Designing a minibinder against 2-amino-4-hydroxy-6-hydroxymethyldihydropteridine pyrophosphokinase

The target is 2-amino-4-hydroxy-6-hydroxymethyldihydropteridine pyrophosphokinase from Gammaproteobacteria.

Target sequence: MAVQGVEVWVGLGSNLDDPGRQLELALAVLQQLALGDSLQCSSFYLSKALLADSANEENGQQPDYVNAVAKFQISLAPHDLLQQLQAIETLQGRVRDETTVRWSPRTLDLDILLYADEQIDTATLTVPHPGIRLREFVLYPMYELSQSLVIPQLGELSRLVMRCPMRGMRLLNDDGRESDVENAS

Starting binder sequence: MLSEEELEELMEQAYHMYRFFKRLGKKNPNFAKKLSGFKDYRDFVKLFLKLAFDAETPSEVMEKLFKILR

Here is the predicted structure of the unmutated complex.
């Protein structure tokens, strides 16, 4: 018996302590939702806090974000998937911050980017996710997973990526510049 | 023609795109083959300047670079 799912794309982001590990934990739960071995995840991408917020510029400024994108086959309807993502967020991030929410709470964000080729626009869910078009930390991970993807209403992913600067975002464990031998050292 | 300020901003943007594709080459053989002719940052700068010299707009530079790197 073959169960055919629909392909979904989920954006992951976190600035919790050890945000790469937080994404790994979330991915383990997504793996349980995915049909078979269908889950694929991009590399993890680092965005510096200086790019995001200057409101608390003292030594206590907001931590860096780590982002990734996953795609997988699932049998859940869009609203049910949304509920599962919200449950993961609550377990890992929002419950932990509940008693000390101040000005820049740490978070885990899981967003539905695409649900098959559907267009959804309800009070609780917009698909394709409105952030896809403008955000390097969504576009570049998506491109890593599919160079030929065509997104409803937005068009070819490759063209969106070409027009979206990375703005200092880099792959996790990248030290900024190519580690050339200085030719002298 | 691009101003000096536009060129500097564009080069930073182009460098990050180059780094992205170089990292992808470690995971995807097709990207690795396209980048095998680049030895270091100086090869990237040489390519970038060639593209920028011929371009009328920043978008043109980035599109050509993307097509070369992808």
């Amino acid at each position: 018996m073959a169960v055919q799912g629909v392909e979904v794309w989920v954006g992951l982001g976190s600035n919790l302590d050890d945000p790469g590990r937080q994404l790994e934990l979330a991915l383990a739960v997504l793996q349980q939702l995915a049909l078979g071995d269908s889950l694929q995840c991009s590399s993890f991408y680092l965005s510096k806090a200086l790019l995001a917020d200057s409101a608390n510029e003292e030594n206590g400024q907001q931590p860096d974000y780590v982002n990734a994108v996953a795609k997988f086959q699932i049998s859940l309807a869009p609203h049910d998937l949304l509920q599962q993502l919200q449950a993961i967020e609550t377990l890992q991030g929002r419950v932990r911050d509940e008693t000390t929410v101040r000005w820049s709470p740490r978070t885990l964000d899981l967003d539905i980017l695409l649900y098959a080729d559907e267009q959804i626009d309800t009070a609780t869910l917009t698909v394709p996710h409105p952030g896809i078009r403008l955000r390097e930390f969504v576009l570049y991970p998506m491109y890593e997973l599919s160079q030929s993807l065509v997104i409803p209403q937005l068009g070819e992913l490759s063209r969106l990526v070409m027009r979206c600067p990375m703005r200092g975002m880099r792959l996790l464990n990248d030290d900024g510049r190519e580690s050339d031998v200085e030719n002298a050292s | 023609m691009l101003s000096e300020e536009e060129l500097e901003e564009l080069m930073e943007q182009a460098y990050h795109m180059y780094r992205f594709f170089k990292r992808l080459g470690k995971k995807n053989p097709n990207f690795a083959k396209k980048l095998s002719g680049f030895k270091d940052y100086r090869d990237f700068v040489k390519l970038f300047l060639k593209l920028a010299f011929d371009a009328e707009t920043p978008s043109e530079v980035m599109e050509k670079l993307f097509k070369i790197l992808r």

All structures and outcomes here are computed, and none comes from a binding measurement.

Round 1. The binder's tyrosine 18, in helix 1, is changed to phenylalanine. The tyrosine hydrogen-bonds to the target's Glu178. This variant is predicted to bind more weakly than the starting design, which is kept. Phe18 has no lasting contact with the target, probably because it lacks the hydroxyl that reaches the glutamate.

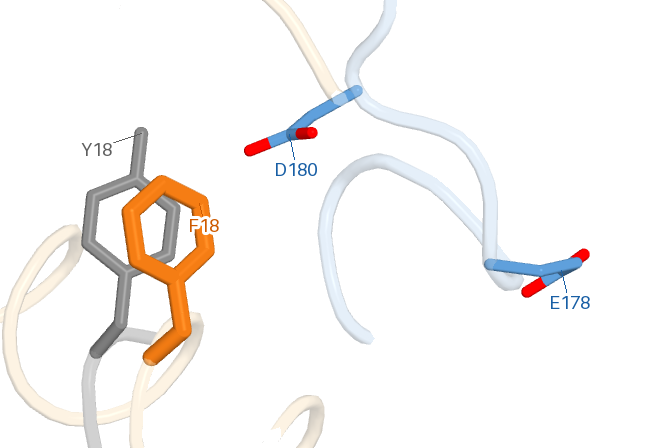
Tyrosine 18 to phenylalanine near the target's Glu178 and Asp180, with the old side chain gray, the new one orange and target residues blue. Dashes in these pictures mark polar contacts in a single prediction; the text counts only contacts that most of the models share.

Round 2. Also in helix 1, leucine 24, which rests against the target's Glu144, goes to isoleucine. The result is a far better predicted binder and becomes the best design so far. Ile24 touches the target's Tyr143 and Gln147 as well as Glu144, and the binder shifts. Its Met17 now meets the target's Tyr140 and Met166, and its Gln13 hydrogen-bonds to the Met166 backbone, while its Phe21 leaves Tyr143. The two side chains are equal in size, so branching closer to the backbone likely fits this surface better and reseats the helix.

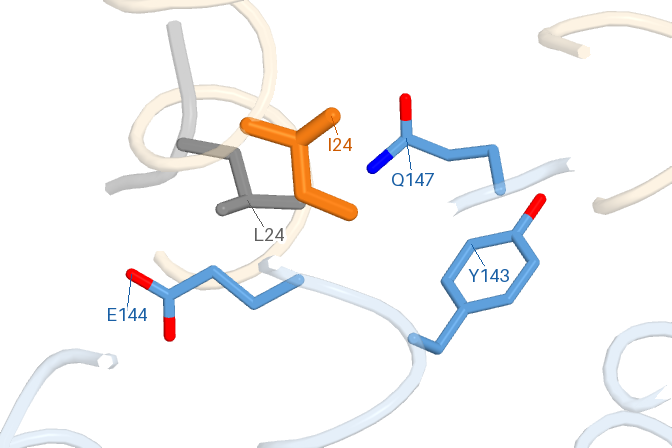
Leucine 24 to isoleucine, with the target's Tyr143, Glu144 and Gln147.

Round 3. The change is methionine 62 to arginine, in the binder's helix 4, where the methionine only grazes the target's Tyr140 and Met162. Predicted binding is far weaker than for the best design so far, and Met62 stays. The variant cannot be placed on the target with confidence. A long, charged side chain may be hard to accommodate beside these largely nonpolar residues.

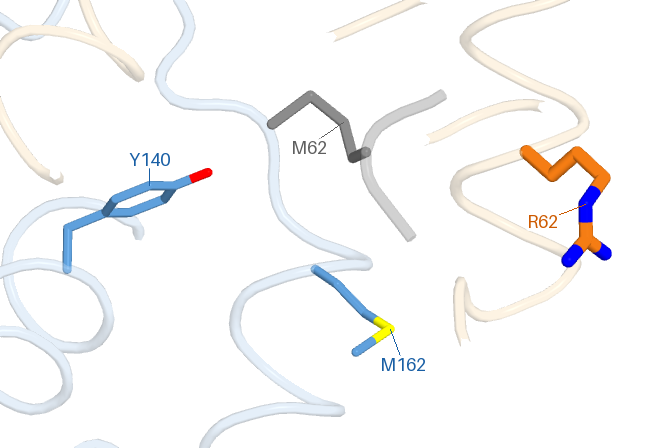
Methionine 62 to arginine near the target's Tyr140 and Met162, with the variant overlaid on the earlier design's pose.

Round 4. Arginine 19 of helix 1 is changed to histidine. The arginine lies against the target's Leu171 and hydrogen-bonds both to that residue's backbone and to Ser179. Histidine makes a poorer predicted binder and is dropped. It forms a hydrogen bond to the target's Asp180 but keeps none of the old contacts, which suggests that arginine's reach and multiple donors suit this loop better.

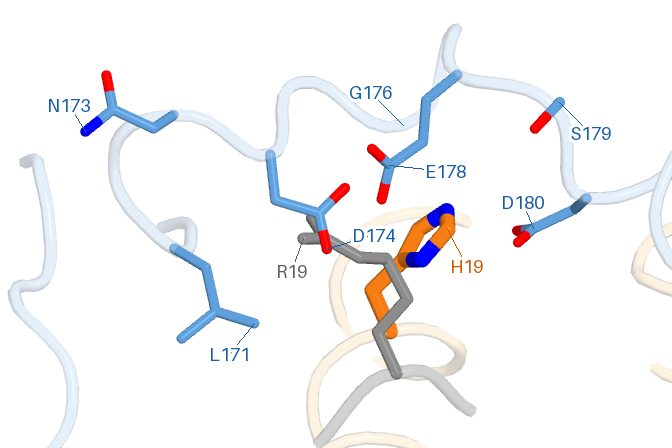
Arginine 19 to histidine, with target residues including Leu171, Ser179 and Asp180.

Round 5. In helix 4, phenylalanine 66 goes to leucine. Its ring sits against the target's Tyr143, Val161 and Met162. The design is predicted to bind far more weakly, so the phenylalanine remains. No reliable binding position emerges. Leucine is hydrophobic too, which suggests that the patch depends on the particular size and shape of the ring.

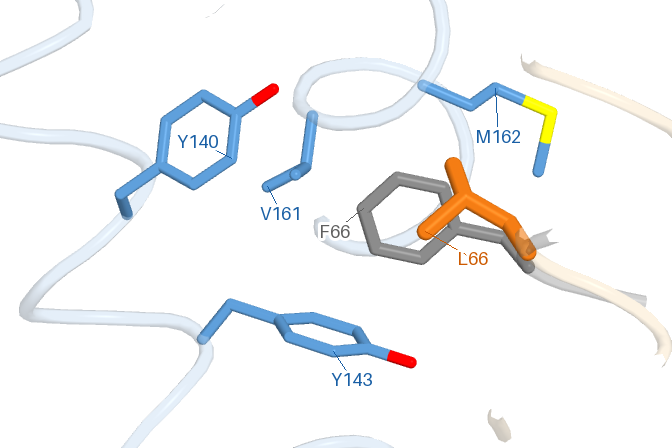
Phenylalanine 66 to leucine near the target's Tyr140, Tyr143, Val161 and Met162, with the variant superimposed on the earlier design's pose.

Round 6. The change is arginine 42 to aspartate, in helix 3, where the arginine just brushes the target's Ser185. Predicted binding is about the same, and the change is not carried forward. Asp42 makes no persistent target contact, while the binder's Lys27 gains a salt bridge to the target's Glu144. Position 42 is probably too peripheral for its charge to matter much.

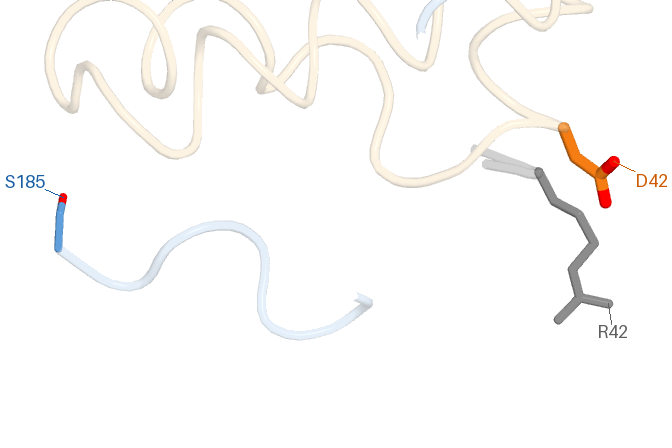
Arginine 42 to aspartate, with the target's Ser185.

Round 7. Tyrosine 15, which leans from helix 1 onto the target's Val181, is changed to aspartate. This is a poorer predicted binder than the best design so far and is set aside. Asp15 has no stable contact, and the binder moves. Its Phe20 picks up the target's Met166, but Gln13 loses its hydrogen bond and Arg19 lets go of the target's Leu171. A short carboxylate presumably cannot replace the ring's packing and may be unwelcome near this acidic stretch of the target.

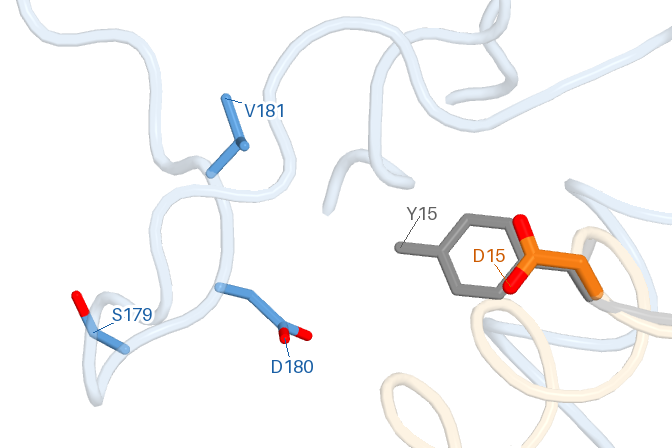
Tyrosine 15 to aspartate, with the target's Ser179, Asp180 and Val181.

Round 8. In helix 1, glutamine 13 goes to arginine. The glutamine hydrogen-bonds to the backbone of the target's Met166. The variant is predicted to bind far more weakly and is discarded. Arg13 only skims the target's Pro165, and in the shifted complex the binder's His16 loses Met166 and its Arg19 loses Leu171. The longer side chain seems unable to make the same backbone bond, and may displace the helix.

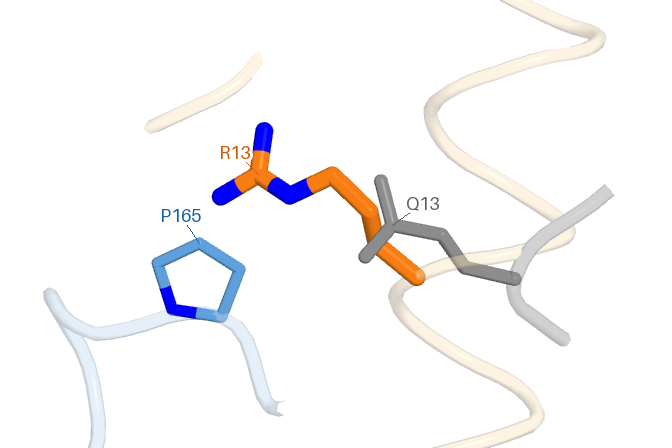
Glutamine 13 to arginine near the target's Pro165, with the old binder overlaid on the new pose.

Round 9. The change is glutamate 63 to asparagine, in helix 4, where the glutamate lies along the target's Met162. A far poorer predicted binder results, and Glu63 is retained. Asn63 hardly reaches Met162, and the binder repositions. Its Arg19 gains a salt bridge to the target's Asp174 and its Phe21 returns to Tyr143, but Gln13 and His16 lose the target's Met166, and Met17 loses Tyr140. The shorter side chain likely gives helix 4 less support.

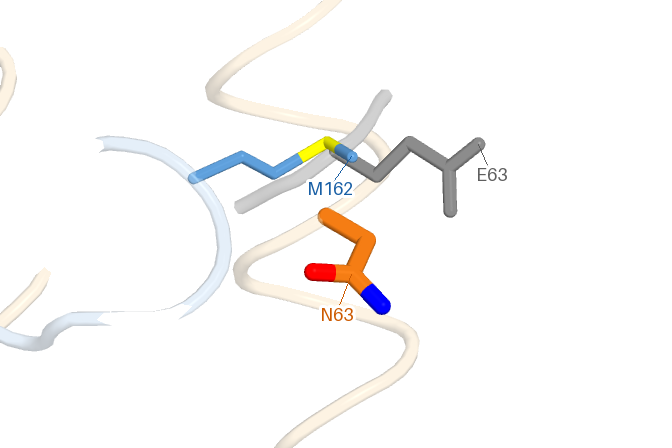
Glutamate 63 to asparagine, with the target's Met162.

Round 10. The binder's phenylalanine 66, in contact with the target's Tyr143, Val161 and Met162, is changed to valine. Binding is predicted to be far weaker, and the best design so far stands. The variant finds no dependable placement. Valine is smaller than leucine and probably leaves much of the ring's space empty.

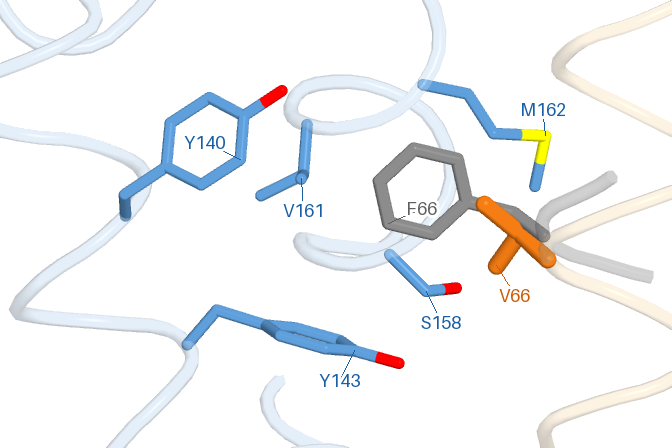
Phenylalanine 66 to valine, with the target's Tyr140, Tyr143, Ser158, Val161 and Met162.

Round 11. The binder's phenylalanine 66, on that same patch, now goes to tyrosine. This design is a far poorer predicted binder and is not kept. Its position on the target is again uncertain. An aromatic ring alone appears insufficient, as the added hydroxyl may lack room or a hydrogen-bond partner. With leucine and valine, this points to a close fit for phenylalanine.

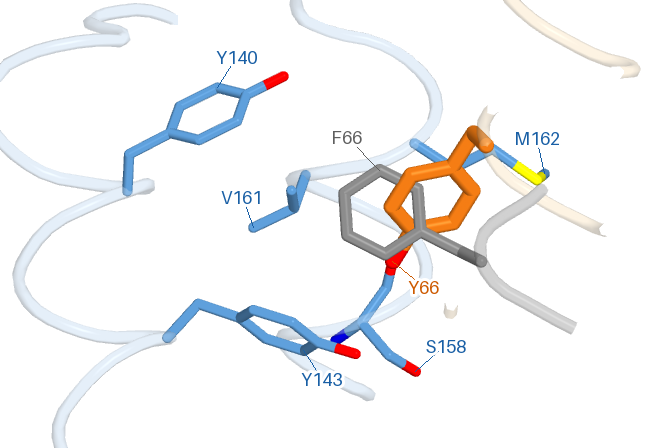
Phenylalanine 66 to tyrosine, with the target's Tyr140, Tyr143, Ser158, Val161 and Met162.

Round 12. The change is glutamate 63 to aspartate, at the binder position that rests on the target's Met162. The variant is predicted to bind far more weakly, so glutamate stays. Asp63 scarcely touches Met162, and the binder slides. Its Phe20 gains the target's Met166, but Gln13 and Arg19 lose their hydrogen bonds to the target backbone, and Met17 leaves Tyr140. Aspartate keeps the charge yet fares like asparagine, so the lost length is the likely cause in both.

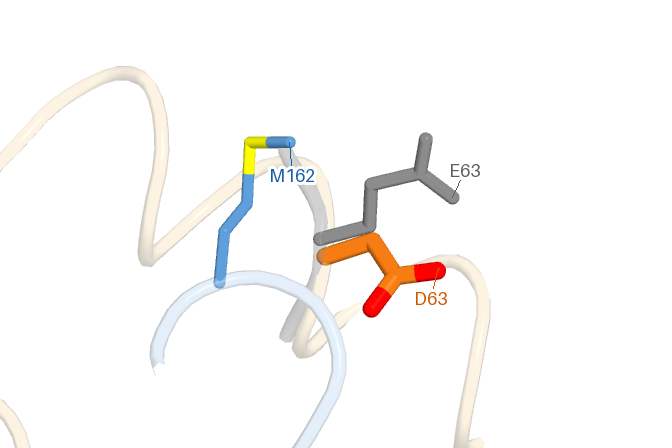
Glutamate 63 to aspartate near the target's Met162, with the old binder superimposed on the new pose.

Round 13. Aspartate 40, in a binder loop with no consistent target contact, is changed to leucine. Predicted binding hardly differs from that of the best design so far, which is kept. Leu40 grazes the target's Asp180, and the binder shifts. Its Arg19 trades the target's Leu171 for a salt bridge to Asp174, its Lys27 pairs with Glu144, and its Ile24 loses Gln147. These gains and losses may roughly cancel.

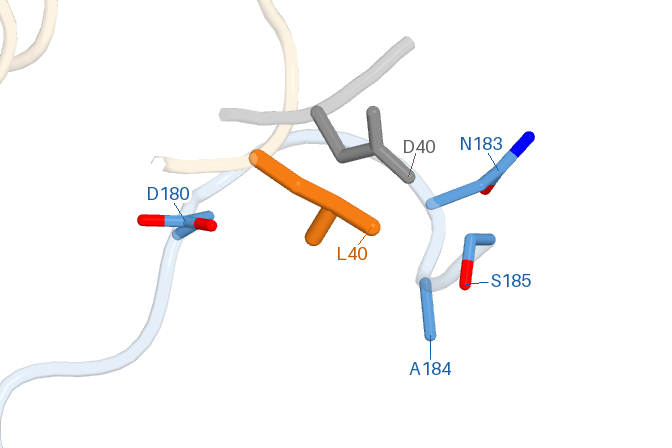
Aspartate 40 to leucine, with the target's Asp180, Asn183, Ala184 and Ser185.

Round 14. In helix 1, arginine 23 goes to histidine. The arginine hydrogen-bonds to the target's Ser43, lies against Leu171 and forms a salt bridge with Asp174. The change gives a poorer predicted binder and is dropped. His23 keeps Ser43 and Leu171 and adds a hydrogen bond to the target's Glu144, but loses the salt bridge. As the binder moves, its Arg19 takes over Asp174 and its Phe20 and Phe21 gain packing, while Gln13 and Met17 lose their hold. Arginine's length and charge probably help keep the helix seated.

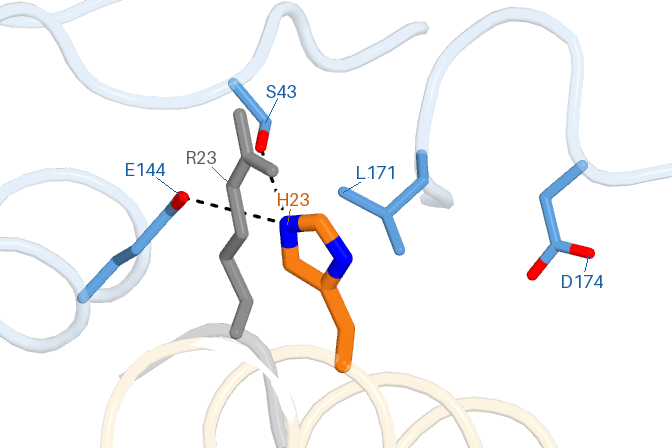
Arginine 23 to histidine, with the target's Ser43, Glu144, Leu171 and Asp174.

Round 15. The change is histidine 16 to glutamine, in helix 1, where the histidine contacts the target's Met166 and Arg170. The variant is predicted to bind more tightly and becomes the best design so far. Gln16 gives up Met166, stays against Arg170 and adds a hydrogen bond to the backbone of the target's Leu171. Its flexible amide likely reaches that backbone more easily than the ring can.

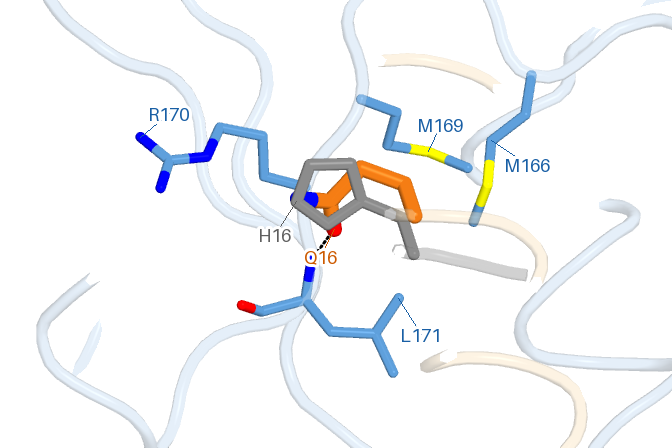
Histidine 16 to glutamine, with the target's Met166, Met169, Arg170 and Leu171.

The best design overall carries leucine 24 to isoleucine and histidine 16 to glutamine. It is a far better predicted binder than the starting design, and its interface is modelled with confidence.

Final binder sequence: MLSEEELEELMEQAYQMYRFFKRIGKKNPNFAKKLSGFKDYRDFVKLFLKLAFDAETPSEVMEKLFKILR

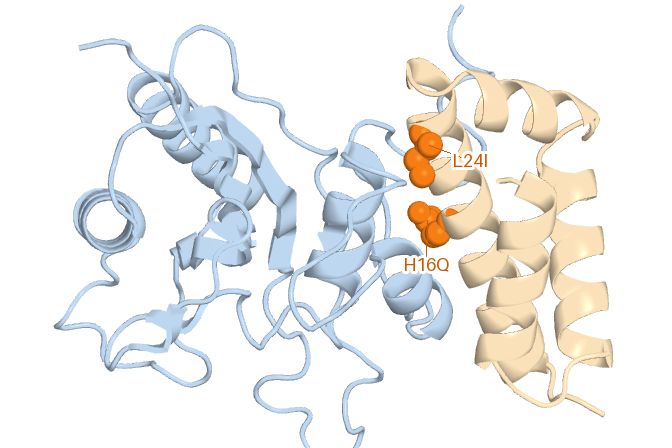
The whole final complex, with the target pale blue, the binder pale orange and the side chains that differ from the start as orange spheres.

The predictions favor a binder whose helices 1 and 4 cover the target's Tyr140, Tyr143, Val161, Met162 and Met166 with well-fitted, mostly nonpolar side chains. Position 66 prefers phenylalanine to leucine, valine or tyrosine, and position 24 prefers isoleucine to leucine. Against the target's Met162, position 62 does better with uncharged methionine than with arginine, and position 63 appears to need glutamate's length. The binder's Met17 and Phe20 also cover this surface, though neither is varied.

Along the target's loop around Leu171, the predictions favor long, flexible hydrogen-bond donors: glutamine at binder position 16 and arginine at 19 and 23, each preferred to histidine. Tyrosine is favored at 15 and, on the starting design, at 18. Glutamine is preferred at 13, although its hydrogen bond is not among the final design's contacts. The changes at 40 and 42 make little predicted difference. The things to avoid are arginine at 13 or 62, aspartate at 15, a shortened side chain at 63, and even small departures from phenylalanine at 66.